The target was the ATP-dependent Clp protease adapter protein ClpS from Actinomycetota.

Target sequence: MRKVPMLEEQVETIPAASEFASQIWATVVWNDPINLMDYVQAVFQRHFGFSQARAHELMLQVHLTGRALVSKGPKERMEADVLAMHGYGLRSTLEPVTEVGE

Starting binder sequence: QKLKEKFEEILKEAKKEKFEGELFKILENQFKIFEDLMKKKGDDDDDDDDDDDDDDYFLEALLSQIISIFNYLKNEKQ

Modelled complex:
């Protein structure tokens, strides 16, 4: 049976993400000189379903502070959000959410 | 309508410029997104007035974005 489904060897990395079910990840969008503020806001409204006010607030965070956390959740869902942001042309990364506890 | 005409104008001009690089790849993806959404609207005649304005808002923002990147790339070629 040489026909592995995809390839990548069955993607063994998924189990690690499952073992971190309590680990929350974030999709971060970064400021860049290319994307217009109105476009960034429009992407946030369209992809995440934010209200105009919330999408505007997040766009301003990106523009004024350099980055904004636009989504949190399980790693696999956040990975999909990062890929979607890249498809729109935005700079985006995935990072673990660190507990506020010190 | 007017967005479509402007988009076709920019697409035609972009094909003449032989752009390359990471920023051009972004522009290409944005062209594709616009085309896909316009094709969806063209196939669906009942998108007139009772459709939500979110698609029109996004398409306008995307077209402005496309024009901005195109002009930037054009100025970089000097």
């Amino acid at each position: 049976m040489r026909k592995v489904p995809m390839l990548e060897e069955q993607v063994e990395t998924i189990p690690a993400a499952s073992e971190f079910a309590s680990q929350i990840w974030a999709t971060v969008v970064w400021n860049d000189p290319i994307n217009l503020m109105d476009y960034v806001q429009a992407v946030f409204q369209r992809h995440f379903g934010f209200s105009q006010a919330r999408a505007h607030e997040l766009m301003l965070q990106v523009h004024l502070t350099g980055r904004a956390l636009v989504s949190k959740g399980p790693k696999e869902r956040m990975e999909a959000d990062v890929l979607a942001m890249h498809g729109y042309g935005l700079r985006s990364t995935l990072e673990p959410v660190t507990e506020v506890g010190e | 309508q007017k967005l479509k005409e402007k988009f076709e104008e920019i697409l035609k001009e972009a094909k003449k410029e032989k752009f390359e690089g990471e920023l051009f790849k972004i522009l290409e993806n944005q062209f594709k997104i616009f085309e896909d959404l316009m094709k969806k609207k063209g196939d669906d005649d009942d998108d007139d007035d009772d459709d939500d304005d979110d698609d029109d808002y996004f398409l306008e923002a995307l077209l402005s974005q496309i024009i901005s990147i195109f002009n930037y790339l054009k100025n970089e070629k000097q």

Every structure and binding outcome described here was predicted by computation, not measured.

## Design 1: L37V

The binder's L37, in helix 2, rested against the target's R46. As a result of L37V, predicted affinity rose, and this became the best design so far. The shorter valine only grazed R46, while the binder's Y57 gained a hydrogen bond to the target's Q45 and its F58 lost contact with the target's Y39. Less bulk may have let the binder settle more comfortably.

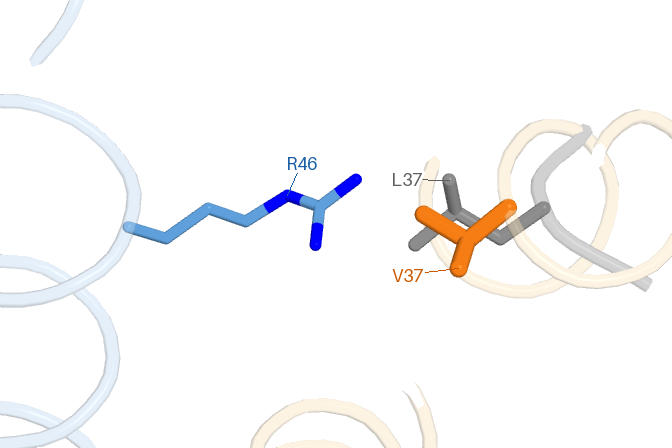
L37V beside the target's R46, with the old side chain in gray, the new one in orange and target residues in blue. In every panel, a dashed line is a polar contact in that particular model; the text counts only contacts that most of the models share.

## Design 2: V37Y

The new V37, lightly touching the target's R46, was replaced by tyrosine. Compared with the best design so far, V37Y was predicted to reduce affinity sharply. The ring lay against R46, but hydrogen bonds from the binder's Y57 and Q65 to the target's Q45 and I34 backbone disappeared, and the binder's K40 came near the like-charged R46. Since valine also outperformed leucine, space here was probably limited. V37 stayed.

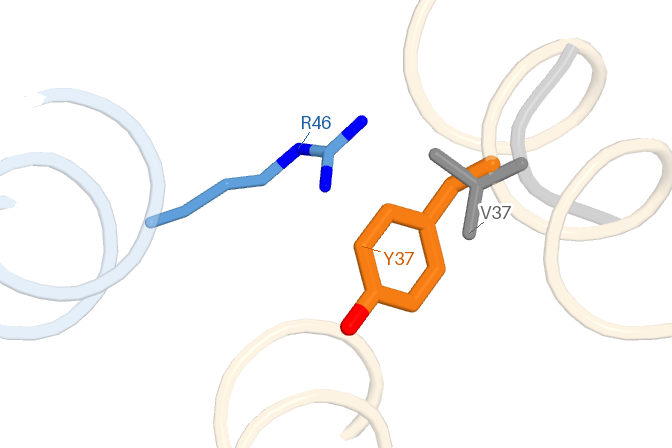
V37Y beside the target's R46.

## Design 3: A61N and L62Y

In helix 3, A61 brushed the target's D38, Y39 and A42, and L62 leaned on Y39. In the predictions, A61N with L62Y appeared to compromise binding severely. The variant could not be placed reliably on the target and was dropped. Tyrosine may have crowded Y39, or asparagine may have been too polar, but the effects could not be separated.

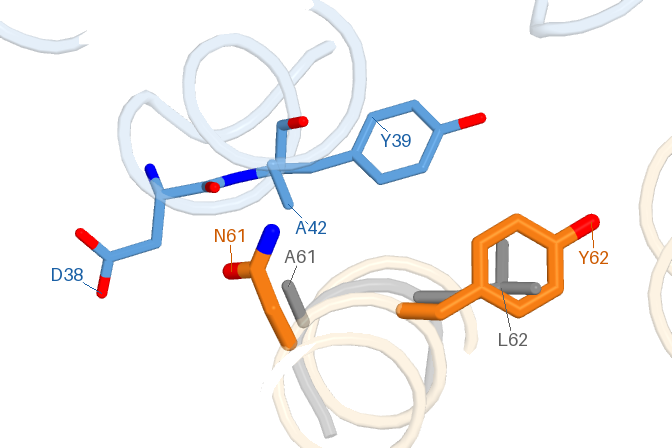
A61N and L62Y, laid onto the earlier design's pose, with the target's D38, Y39 and A42.

## Design 4: L23T and Q65R

L23, in helix 2, touched the target's I34. Q65, in helix 3, lay against the target's N35 and Y39 and hydrogen-bonded to N35 and the backbone of I34 and L36. The L23T/Q65R variant was predicted to be a much weaker binder and was discarded. Threonine hardly reached I34. Arginine kept the I34 and N35 bonds but exchanged the L36 bond for one to the target's G89 backbone. Thinner hydrophobic cover on I34 or a bulky charge at this loop could have been responsible.

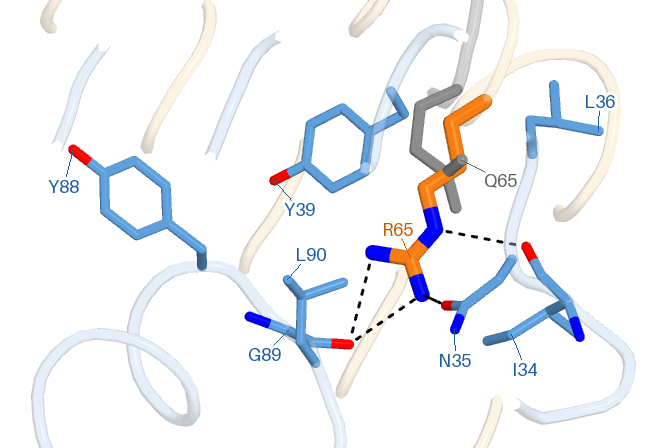
Q65R among the target's I34, N35, L36, Y39 and G89.

## Design 5: Q65L

Q65, with its hydrogen bonds to the target's I34–L36 loop, was next changed alone. Once Q65L was introduced, the modelled interaction persisted at about the same strength. Leucine cannot form side-chain hydrogen bonds, but it nestled against the target's N35, L36 and Y39. Nonpolar contact apparently compensated, helped perhaps by the binder's F58 returning to Y39. Glutamine was retained.

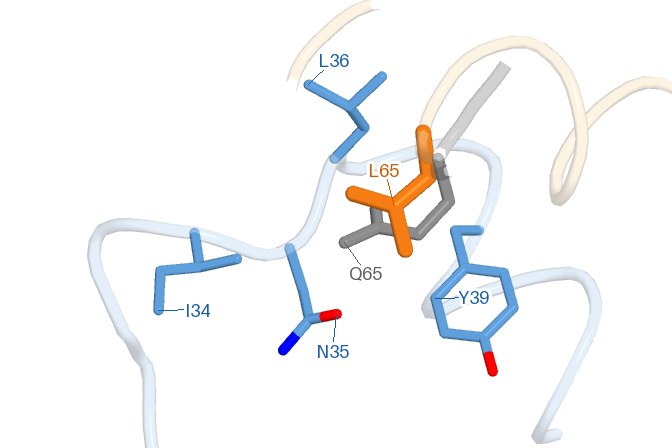
Q65L with the target's I34, N35, L36 and Y39.

## Design 6: A61I

The small A61 made only glancing contact with the target's D38, Y39 and A42. The predicted consequence of A61I was preserved binding. Isoleucine sat more snugly against these residues, but the binder's Y57, one turn away, lost its hold on the target's A42 and Q45. The gain and loss may have cancelled, and alanine stayed.

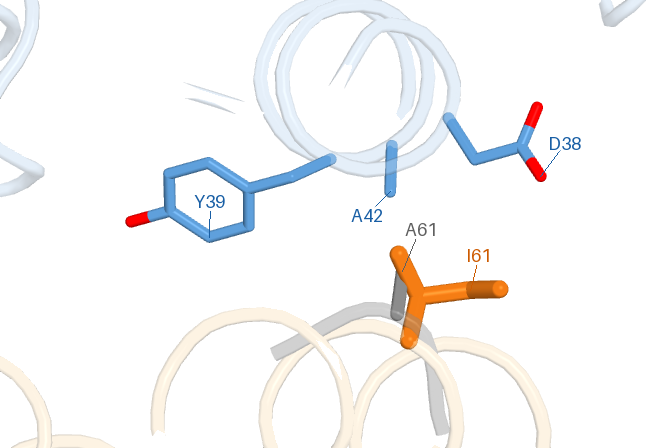
A61I against the target's D38, Y39 and A42.

## Design 7: I26E and Q30R

In helix 2, I26 skimmed the target's I34 and G89, and Q30 hydrogen-bonded to the backbone of the target's Y88. As a result of I26E and Q30R, the binder gained predicted affinity, and both joined V37 in the best design so far. Glutamate remained peripheral. Arginine kept the Y88 bond and added one to the target's N35, while the binder's Q65 lost its N35 bond and its F58 regained the target's Y39.

Arginine's reach and multiple donors plausibly suited it to bridging these sites, and E26, a turn away, may have steadied it. Neither substitution was tested alone.

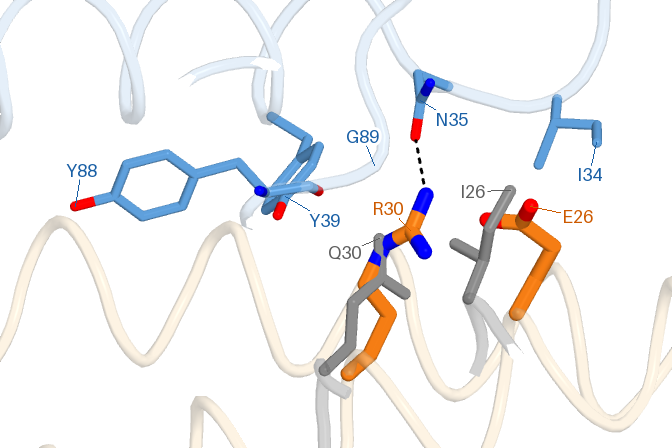
Q30R and I26E near the target's I34, N35, Y88 and G89.

## Design 8: I33V and A61I

I33, in helix 2, rested on the target's Y88, and A61 lightly touched the target's D38, Y39 and A42. Compared with the best design so far, I33V with A61I was predicted to preserve affinity. Valine still reached Y88, suggesting that a smaller hydrophobic group sufficed. I61 made closer contact, again as the binder's Y57 let go of the target's A42 and Q45. Neither was kept.

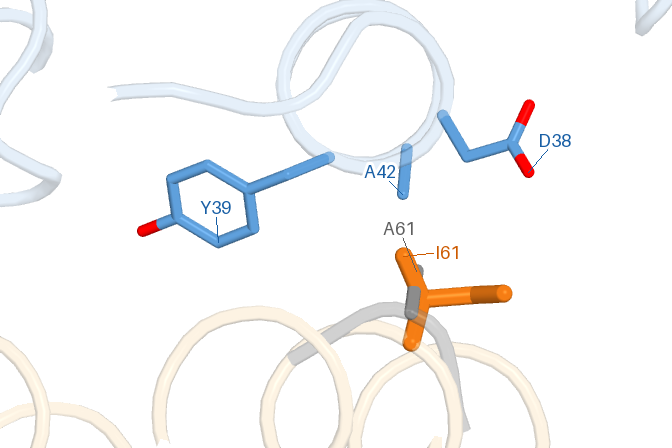
A61I with the target's D38, Y39 and A42.

## Design 9: A61H and S64M

A61 sat at the edge of the target's D38, Y39 and A42, and S64, a turn further along, grazed the target's L36. In the model, A61H with S64M appeared neutral for binding. Histidine lay against D38 and A42, while methionine hardly engaged L36. Both positions seemed to have spare room, but filling it brought no advantage, and the pair was set aside.

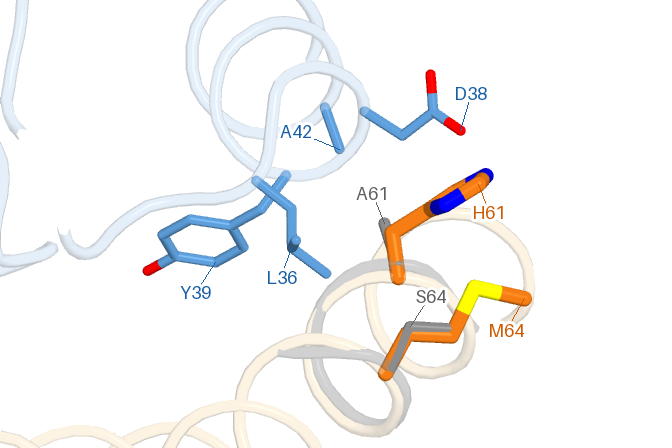
A61H and S64M near the target's L36, D38, Y39 and A42.

## Design 10: N29E and F58Q

N29, in helix 2, hydrogen-bonded to the backbone of the target's G87. F58, in helix 3, sat among the target's Y39, A42, V43, R46 and Y88. The N29E/F58Q variant was predicted to be a far weaker binder and was rejected. No dependable binding arrangement emerged. Glutamine probably filled the largely nonpolar pocket poorly, though glutamate's inability to donate a hydrogen bond to G87 could also have mattered.

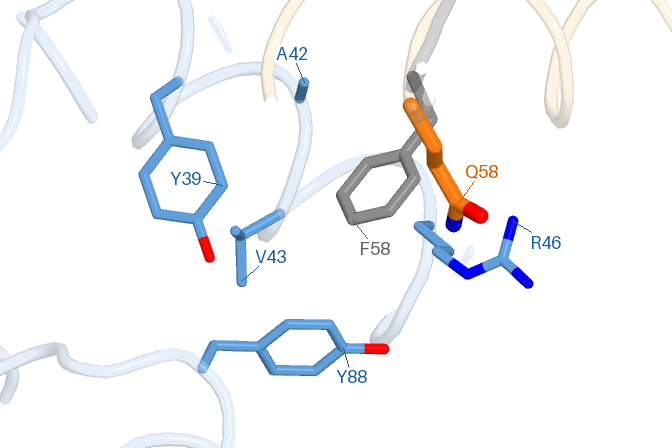
F58Q, laid onto the earlier design's pose, with the target's Y39, A42, V43, R46 and Y88.

## Design 11: F58Y and Q65V

F58 occupied that same pocket, while Q65 bonded to the target's I34 and L36 backbone and lay against N35 and Y39. Once F58Y and Q65V were introduced, the computed interaction weakened greatly, so neither was kept. Tyrosine lost contact with the target's V43, and valine touched only L36 and Y39. The binder's R30 and Y57 also lost bonds to the target's Y88 and Q45.

The added hydroxyl may have suited the pocket badly. Alternatively, valine may have been too short to replace glutamine's hydrogen bonds with nonpolar contact, as leucine seemed to do.

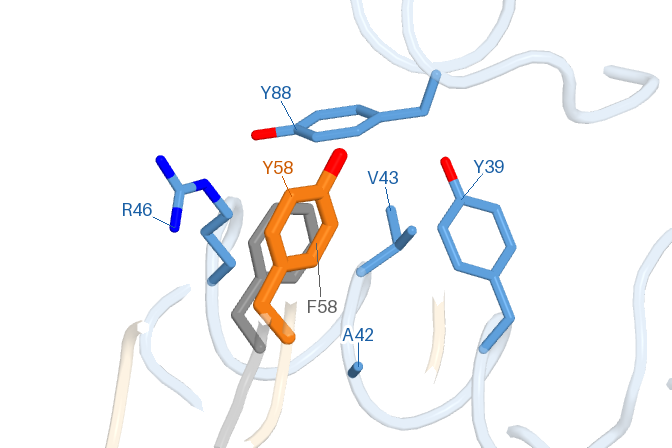
F58Y among the target's Y39, A42, V43, R46 and Y88.

## Design 12: S68Y

S68, in helix 3, touched the target's L36. The expected consequence of S68Y was essentially unchanged binding. Tyrosine met the same residue and found no new partner, suggesting an open edge where a large ring fitted but added little. Serine remained.

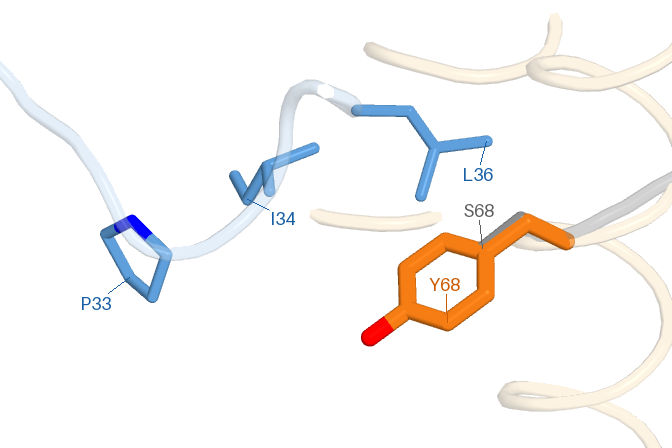
S68Y near the target's P33, I34 and L36.

## Design 13: A61I

A61, still loosely touching the target's D38, Y39 and A42, was changed alone, now with E26 and R30 present. As a result of A61I, predicted affinity was neither gained nor lost. Isoleucine again fitted more closely, while the binder's Y57 no longer lay against the target's Q45. Extra contact here once more seemed to be offset nearby, and the substitution was not adopted.

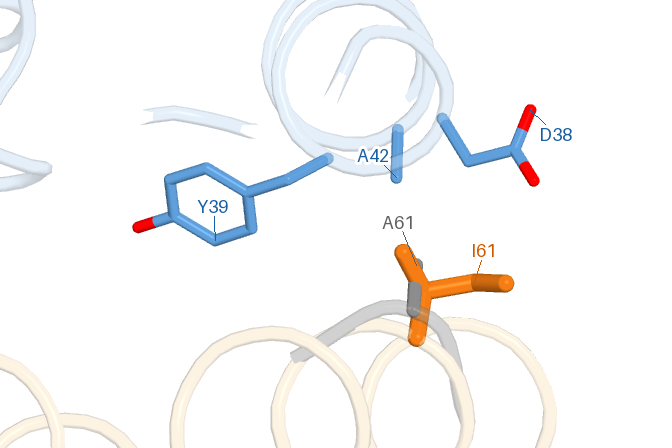
A61I beside the target's D38, Y39 and A42.

## Design 14: A61I and S68Y

This design changed both A61, near the target's D38, Y39 and A42, and S68, on the target's L36. Compared with the best design so far, A61I with S68Y was predicted to leave affinity about level. Both larger side chains rested on those partners, but the binder's R30 lost its bond to the target's Y88, and its K40 approached the target's R46. Two individually neutral substitutions did not add up to a benefit, and neither was retained.

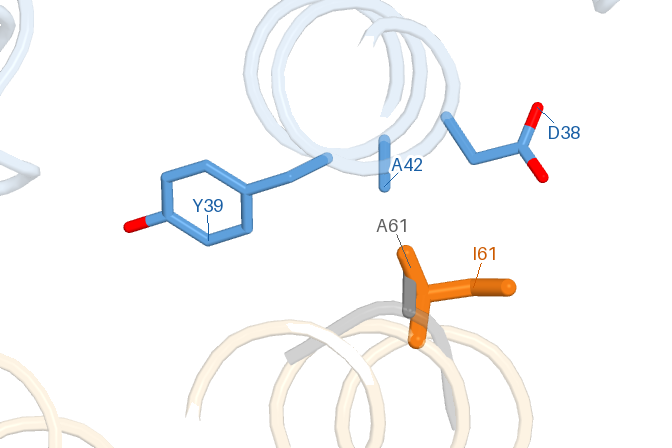
A61I and the target's D38, Y39 and A42.

## Design 15: K40L and L62V

K40, in helix 2, had no consistent partner on the target, while L62 leaned on the target's Y39. In the predictions, K40L with L62V appeared neutral. L40 grazed the target's R46 and V62 still met Y39. The binder's F58 lost contact with Y39, and its R30 bonded to Y39 instead of the Y88 backbone. A smaller aliphatic residue seemed adequate at position 62, but the pair was not carried forward.

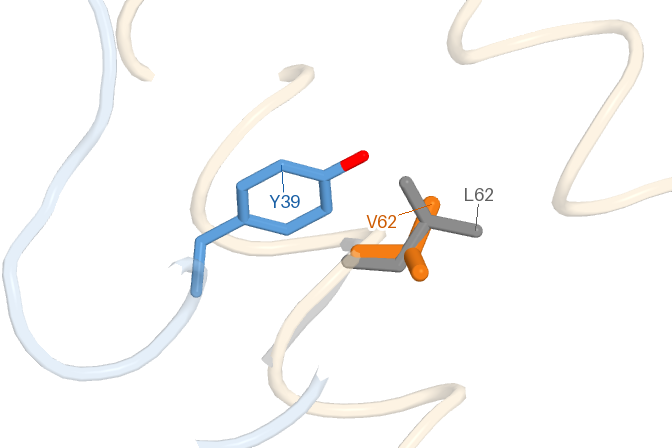
L62V against the target's Y39.

## Design 16: D55N and I69F

In helix 3, D55 formed a salt bridge with the target's R46, and I69 touched the target's I34. The D55N/I69F variant was predicted to bind much like the best design so far, which stayed in place. Asparagine hydrogen-bonded to R46 and phenylalanine covered I34, while the binder's Y57 lost its bond to the target's Q45. The charge at position 55 seemed dispensable, unless the larger ring was compensating.

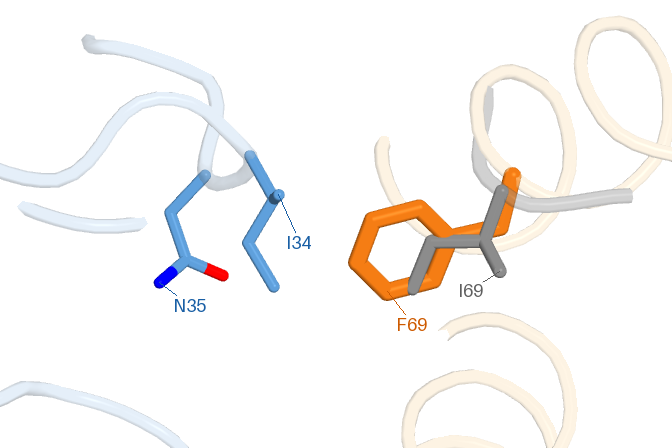
I69F near the target's I34 and N35.

## Design 17: N29K and Q65R

N29 bonded to the target's G87 backbone, and Q65 to the backbone of the target's I34 and L36. Once N29K and Q65R were introduced, the predicted interaction weakened drastically. The model found no convincing placement, and both were discarded. Arginine at 65 had also featured in design 4, which suggested a poor fit at the loop. However, N29 had also been replaced in design 10, so either position could have been responsible.

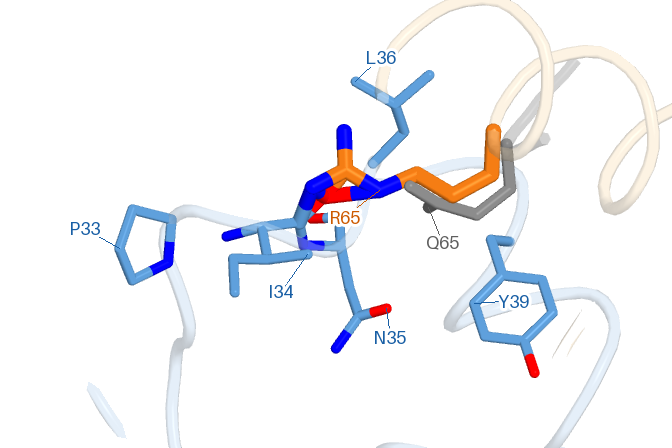
Q65R with the target's I34, N35, L36 and Y39.

## Design 18: S64K

S64 made only slight contact with the target's L36. The computed consequence of S64K was binding of about the same strength. Lysine reached the target's D38 and formed a salt bridge. Such a pair, if exposed, often gains little because water already solvates both charges well, which may explain the result. Serine was kept.

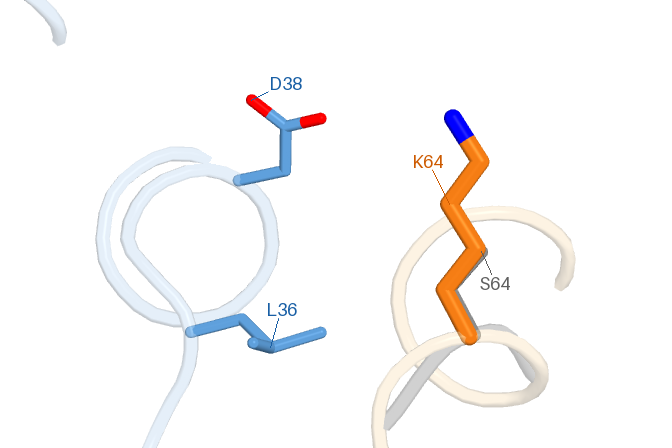
S64K near the target's L36 and D38.

## Design 19: Y57D and S64K

Y57 hydrogen-bonded to the target's Q41 and Q45 and lay against A42 and Q45, while S64 brushed the target's L36. As a result of Y57D and S64K, predicted affinity showed no clear gain or loss. Aspartate made no lasting contact with the target, and lysine again paired with the target's D38. Since S64K alone had been neutral, Y57 probably contributed less than its contacts suggested. Neither substitution was adopted.

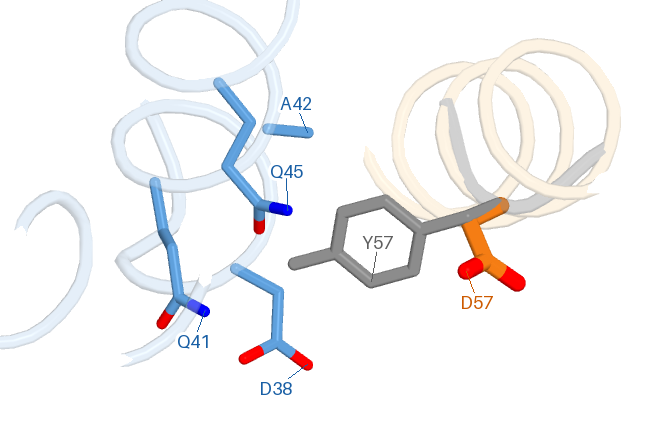
Y57D and the target's D38, Q41, A42 and Q45.

## What the predictions favored

The best design overall was design 7, which carried I26E, Q30R and L37V and was predicted to bind better than the starting binder, with a confidently modelled interface.

Final binder sequence: QKLKEKFEEILKEAKKEKFEGELFKELENRFKIFEDVMKKKGDDDDDDDDDDDDDDYFLEALLSQIISIFNYLKNEKQ

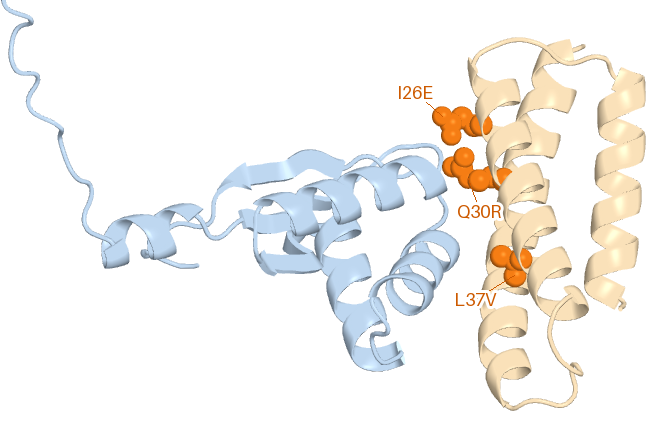
The final complex, with the target in pale blue, the binder in pale orange and side chains that differ from the start as orange spheres.

The predictions favored a hydrophobic center, with the binder's F58 in the pocket formed by the target's Y39, A42, V43, R46 and Y88. Aliphatic residues at binder positions 33 and 62, isoleucine or leucine or the smaller valine, flanked it against Y88 and Y39, while L23 and I69 covered the target's I34. Beside the target's R46, compact valine was preferred at position 37, and aspartate or asparagine served at 55.

At the target's loops, the favored arrangement had the binder's N29 bonding to G87 and its R30, accompanied by E26, bridging N35 and Y88. Position 65 accepted glutamine for hydrogen bonding or leucine for nonpolar contact. Binder positions 57, 61, 64 and 68 were permissive, and added contacts at the last three brought no predicted gain.

The clearest thing to avoid was tyrosine at binder position 37. The predictions also cautioned against replacing F58 or N29, arginine or valine at 65, threonine at 23, and asparagine at 61 with tyrosine at 62, although each of these was tested only alongside another substitution.